Minibinder variants against the phage gp6-like head-tail connector protein

The target is the phage gp6-like head-tail connector protein: MTVDKLRIVSLDALKRQMKIDFEEDDDLIVMYGVASEDAIINTTRRSYEELVMENQKRKSDKNAGFPAMLYIAILMMAAQLYKNREPISGLSQAIVPYTLDYMLKPWIKLEP

The starting minibinder is: SPAEEKFTASKSELKAGFKKLLKMMKMSQKLPAIERLIDRLIPDGKEEVKAEFLFDFAFDVMEVLAAQ

Every structure here is a model, and every verdict on binding is a prediction from a computed interface score, not a measurement.

What does p.Leu21Gln do in the binder's second helix? Prediction: the design is expected to bind far worse than the starting sequence, which remains the parent, the best design so far. Binder Leu21 rests against target Tyr102 and Met103, whereas the glutamine version cannot be placed reliably on the target. A polar amide is probably a poor partner for this greasy patch.

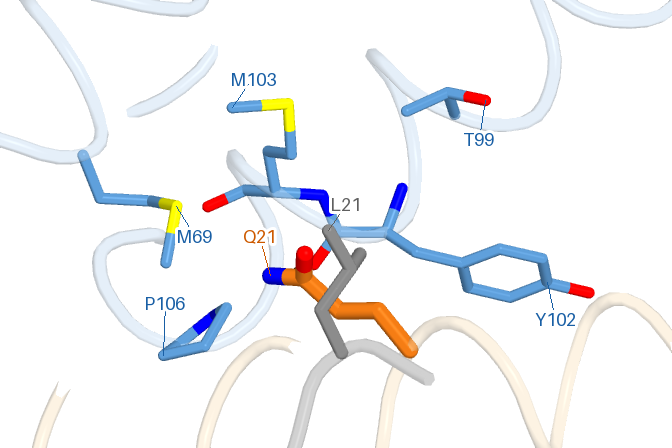
The p.Leu21Gln site, with the old side chain gray, the new one orange and target residues, including Tyr102 and Met103, blue. Only one of the repeated predictions is pictured each time, with dashes for its possible hydrogen bonds; only those that persist from model to model count as bonds in the text.

How does p.Phe18His, in the same helix, compare? Prediction: it underperforms heavily in silico and is dropped. Binder Phe18 lies against target Met69 and Ile72, and with histidine the binding position becomes uncertain. Histidine keeps a ring, but a smaller, more polar one that likely suits these hydrophobic neighbors less well.

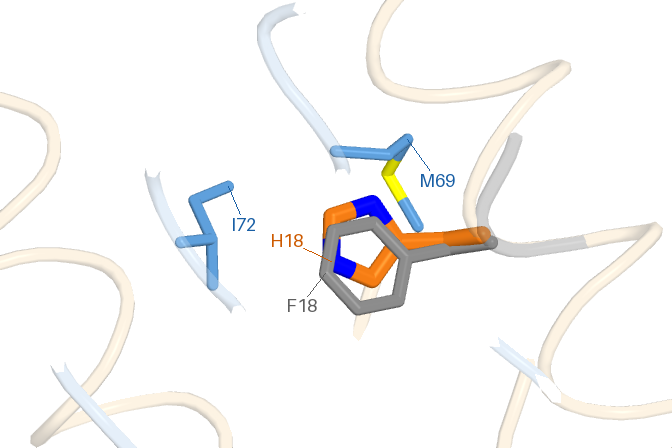
The p.Phe18His variant laid onto the parent's pose, beside target Met69 and Ile72.

What about p.Ala58Ser in the binder's fourth helix? Prediction: the change is harmless by the score, but is not kept. Alanine touches target Leu75, while serine hydrogen bonds to target Gln17 instead. The position seems to border both oily and polar surface, so either small side chain finds a partner.

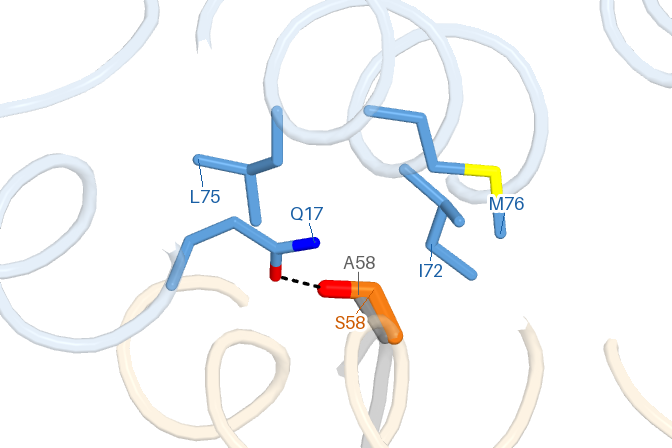
The p.Ala58Ser site among target Gln17, Ile72, Leu75 and Met76.

Does p.Ala51Thr, earlier in that helix, matter? Prediction: the design scores about level with the parent, which stays. Threonine keeps alanine's contact with target Tyr71, but the hydrogen bond from the binder backbone to that tyrosine disappears, as does the bond from binder Glu4 to the backbone of target Ser10. These losses apparently cost little overall.

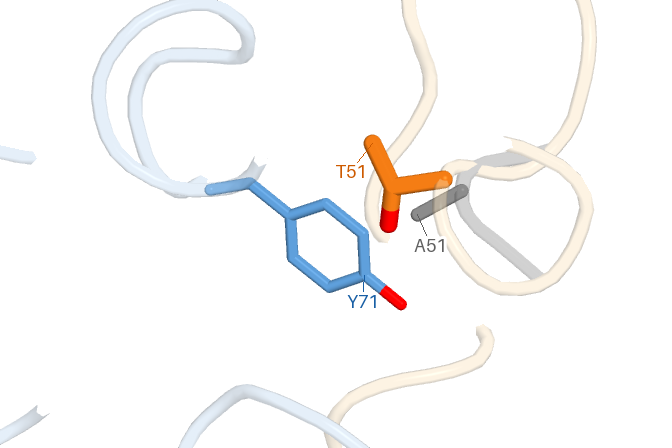
The p.Ala51Thr site next to target Tyr71.

What happens with p.Phe18Leu? Prediction: it diminishes modeled binding and is set aside. Where phenylalanine meets target Met69 and Ile72, leucine yields no dependable arrangement. Taken with the histidine result, this suggests that the site prefers a side chain that is both large and nonpolar.

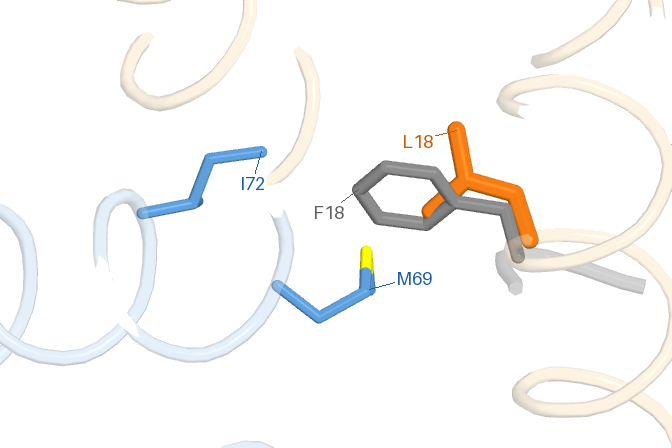
The p.Phe18Leu site with target Met69 and Ile72.

How does the pair p.Ser1Trp/p.Leu14Tyr fare? Prediction: it is inferior by the score, and neither change is kept. In the parent, binder Ser1 hydrogen bonds to the backbone of target Ile8, and Leu14, in the binder's second helix, only grazes target Ala68 and Ile72. The bulkier pair leaves the complex poorly defined. Crowding is plausible, but neither change can be blamed alone.

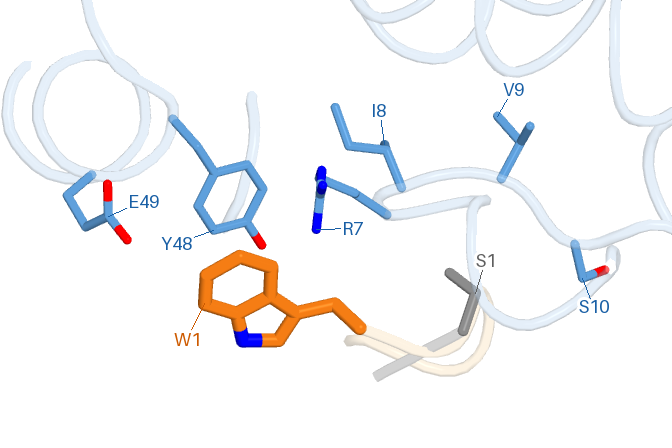
The p.Ser1Trp site near target Ile8, Val9, Ser10 and Tyr48.

What follows from p.Ala58Lys? Prediction: the design is expected to bind worse, so alanine stays. Its contact with target Leu75 gives way to a model too uncertain to read. Since serine is tolerated here, the long, charged lysine may simply not fit.

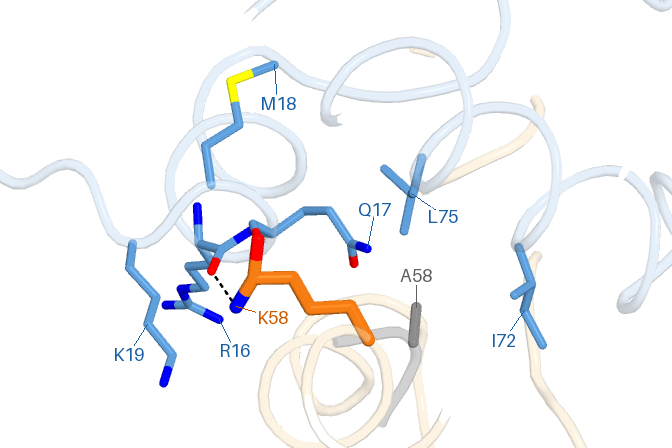
The p.Ala58Lys site with target Arg16, Gln17, Lys19 and Leu75.

Where does p.Leu21Glu land? Prediction: it is far inferior by the score and is discarded. As with glutamine, no convincing placement replaces leucine's fit against target Tyr102 and Met103. Pulling a charged carboxylate out of water onto that surface is probably costly.

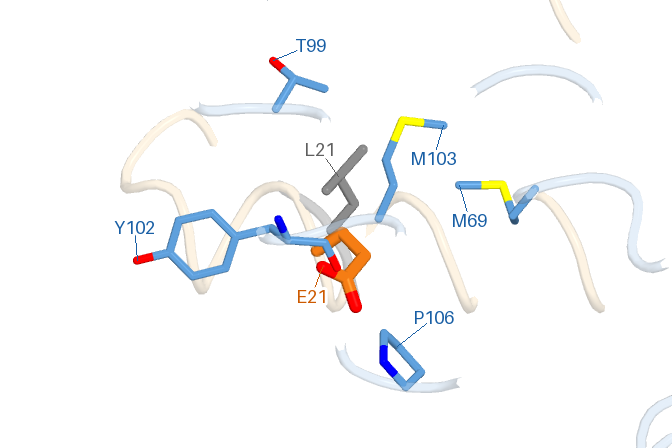
The p.Leu21Glu variant laid onto the parent's pose, near target Thr99, Tyr102 and Met103.

What does p.Thr8Tyr do in the binder's first strand? Prediction: modeled binding is essentially unchanged, and the parent stands. Threonine only brushes target Lys59, while the tyrosine residue hydrogen bonds to it through its own backbone. The ring gains no clear partner, and neighboring binder Phe7 loses touch with target Pro67 and Ala68.

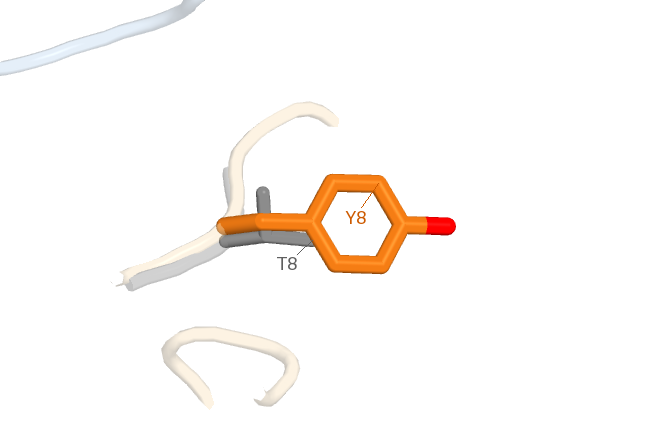
The p.Thr8Tyr site, with no target residue close enough to draw.

How about p.Ala3Tyr/p.Ala66Val, in the binder's first and fourth helices? Prediction: the pair is neutral in silico and is not carried forward. Binder position 3 trades target Ile8 and Tyr48 for Arg7, and position 66 goes from skimming target Ile95 to having no consistent partner. Neither position looks decisive, although opposing effects could cancel.

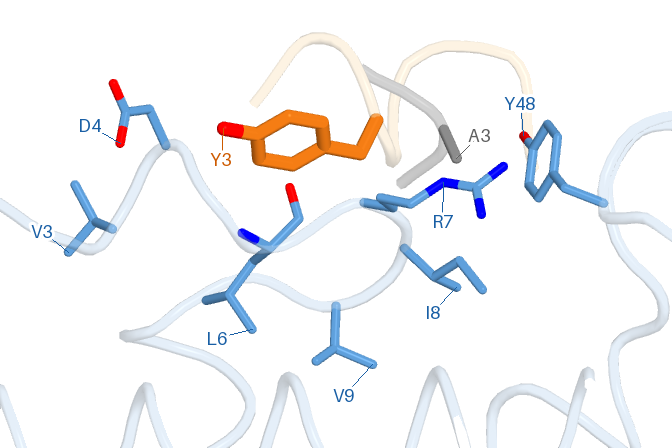
The p.Ala3Tyr site near target Arg7, Ile8 and Tyr48.

What comes of p.Leu21Tyr? Prediction: it greatly boosts modeled binding, and this design becomes the parent. Tyrosine keeps leucine's contacts with target Tyr102 and Met103, and also reaches Thr99 and hydrogen bonds to its backbone. Nearby, binder Phe18 now touches target Met103 too. The ring likely provides the broad hydrophobic face that glutamine and glutamate lack, while offering a hydroxyl at its tip.

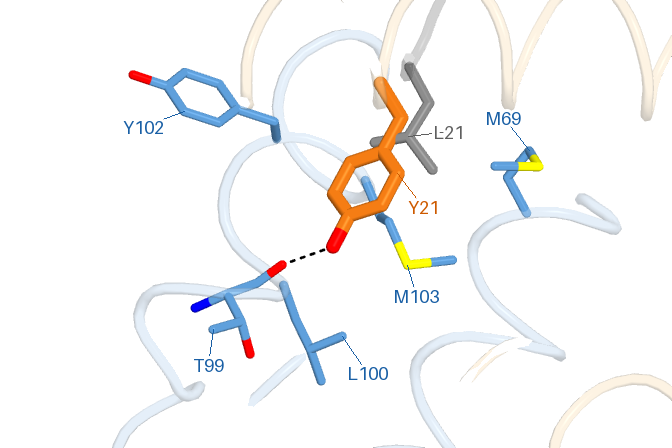
The p.Leu21Tyr site with target Thr99, Tyr102 and Met103.

How does p.Phe7Tyr behave in the loop after the binder's first helix? Prediction: it underperforms the new parent in silico and is dropped. Phenylalanine sits against target Ala68 and Tyr71. Tyrosine keeps Tyr71 but leaves Ala68 for target Ile8, Gly65, Phe66 and Tyr48, hydrogen bonding to the last. Meanwhile, binder Ser1 loses its bond to target Ile8, and binder Ala3 loses Ile8 and Tyr48. The new ring may win its contacts by displacing the binder's own N-terminus.

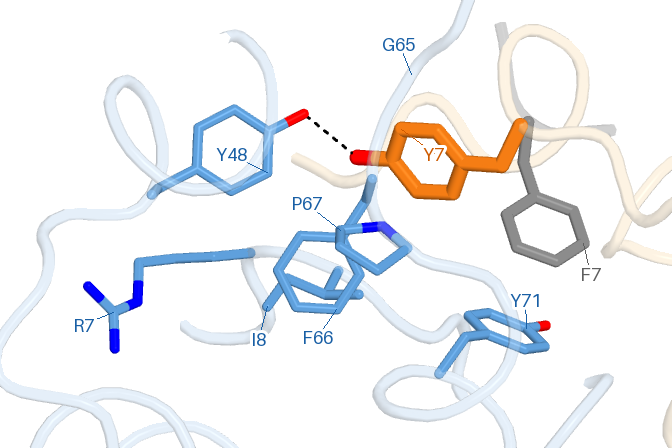
The p.Phe7Tyr site among target Ile8, Tyr48, Phe66 and Tyr71.

And p.Phe7Ile at the same spot? Prediction: it is superior by the score and becomes the parent. Isoleucine retains target Ala68 and Tyr71 and adds Phe66. On either side, the backbones of binder Lys6 and Thr8 gain hydrogen bonds to the target, at the Gly65 backbone and Lys59 respectively. A compact aliphatic side chain seems to let this stretch settle closer than either ring allows.

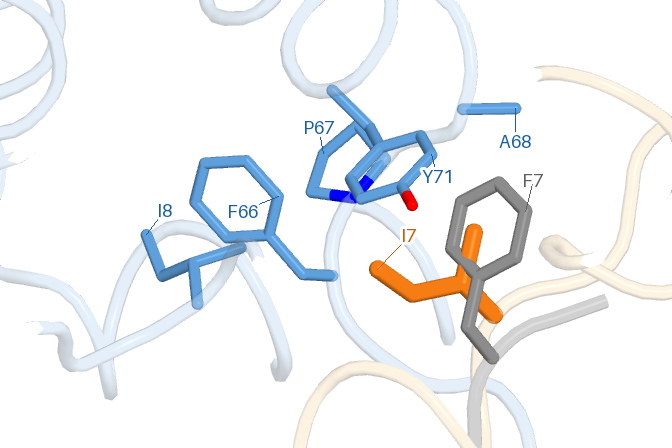
The p.Phe7Ile site with target Phe66, Ala68 and Tyr71.

What is the effect of p.Tyr21Asn? Prediction: it is harmful to modeled binding, so tyrosine stays. Asparagine still touches target Tyr102 and Met103, but loses both the contact and the hydrogen bond with Thr99. It probably lacks the ring's reach and nonpolar area. The contacts do not explain why this design holds its position when the glutamine and glutamate versions, made from an earlier parent, do not.

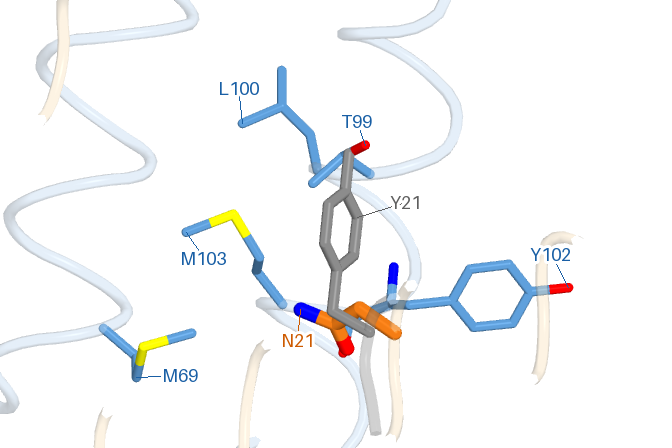
The p.Tyr21Asn site beside target Thr99, Tyr102 and Met103.

How does p.Met24Gly/p.Phe55Ala, in the binder's second and fourth helices, turn out? Prediction: it outperforms the parent in silico, and both changes are carried forward. Binder Met24 leans on target Tyr102 and Lys105, whereas glycine hardly reaches Tyr102. Binder Ala55 keeps phenylalanine's contacts with target Ala13 and Arg16 and adds Gln17, while binder Asp56 comes against target Arg16. Removing the ring may let the fourth helix sit more snugly, but neither change is tested alone, so the credit cannot be divided.

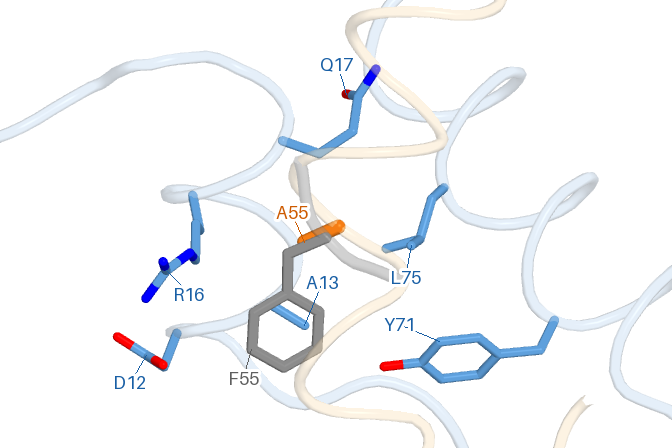
The p.Phe55Ala site facing target Ala13, Arg16 and Gln17.

Does p.Ile7Leu make a difference? Prediction: the two designs are about equal by the score, and isoleucine is retained. Both side chains contact target Phe66, Ala68 and Tyr71. The site appears to accept a medium aliphatic residue wherever its branch falls.

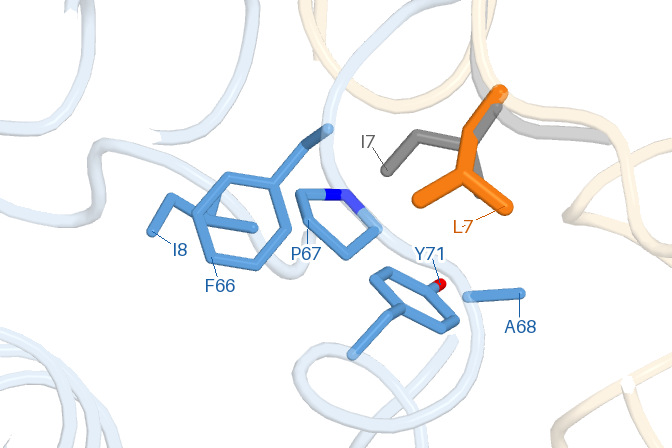
The p.Ile7Leu site with target Phe66, Ala68 and Tyr71.

What does p.Met62Trp bring to the binder's fourth helix? Prediction: the design is expected to bind worse and is not kept. Methionine nestles against target Met76 and Ala79, while tryptophan keeps Ala79 but exchanges Met76 for Gln80. Binder Ala55 also loses target Gln17, and a new salt bridge from binder Glu52 to target Arg16 does not rescue the design. A flexible chain probably follows this surface better than a wide, rigid ring.

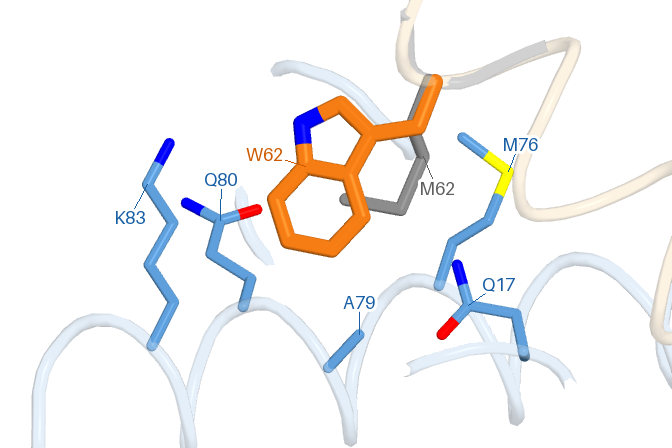
The p.Met62Trp site near target Met76, Ala79 and Gln80.

How does p.Thr8Trp compare? Prediction: it sharply diminishes modeled binding, and the parent stands. The backbone of binder Thr8 hydrogen bonds to target Lys59, but the tryptophan design has no trustworthy placement. Tyrosine is tolerated here in the starting design, so bulk alone is an incomplete explanation. The still larger indole, or the altered loop around binder Ile7, may account for the difference.

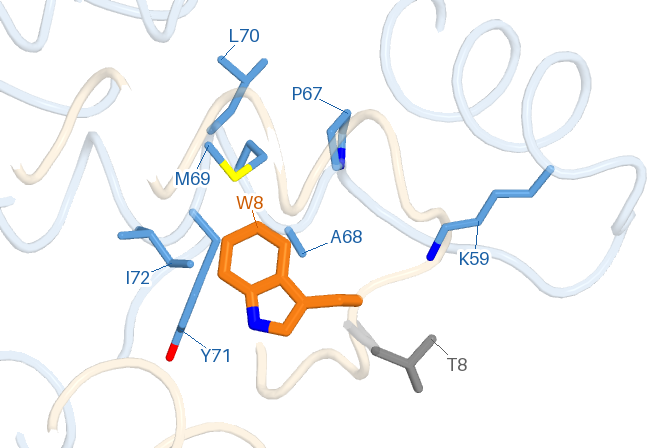
The p.Thr8Trp variant laid onto the parent's pose, near target Lys59, Pro67 and Ala68.

The best design overall carries p.Phe7Ile/p.Leu21Tyr/p.Met24Gly/p.Phe55Ala. Its interface is modeled with confidence, and it is predicted to bind far better than the start.

Its sequence is: SPAEEKITASKSELKAGFKKYLKGMKMSQKLPAIERLIDRLIPDGKEEVKAEFLADFAFDVMEVLAAQ

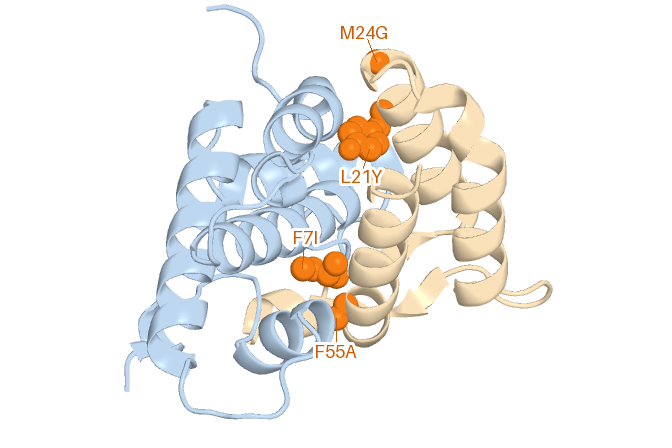
The whole final complex, with the target pale blue, the binder pale orange and the side chains that differ from the start as orange spheres.

Against this target, the predictions favor aromatic side chains at binder positions 18 and 21. Phe18 covers target Met69, Ile72 and Met103, and Tyr21 covers target Thr99, Tyr102 and Met103. The tyrosine's hydrogen bond is absent from the final model, so its ring may matter more than its hydroxyl. At binder position 7 they favor isoleucine or leucine, set against target Phe66, Ala68 and Tyr71 and flanked by backbone hydrogen bonds.

Along the binder's fourth helix, the models favor a small residue at 58 and methionine over tryptophan at 62, while alanine at 55 is supported only together with glycine at 24. Binder Leu54, Phe57 and Val61 extend the hydrophobic face over target Tyr71, Ile72 and Met76. Around it, binder Glu4 hydrogen bonds to target Ser10 and Tyr71, binder Glu13 forms a salt bridge with target Lys59, and binder Asp56 pairs with target Arg16 and Lys19. These supporting positions are never varied, so their value is inferred from contacts alone.

The predictions argue against glutamine, glutamate or asparagine at binder position 21, histidine or leucine at 18, aromatic rings at 7, lysine at 58 and tryptophan at 8 or 62. They favor hydrophobic side chains sized to each patch of the target over added bulk for its own sake.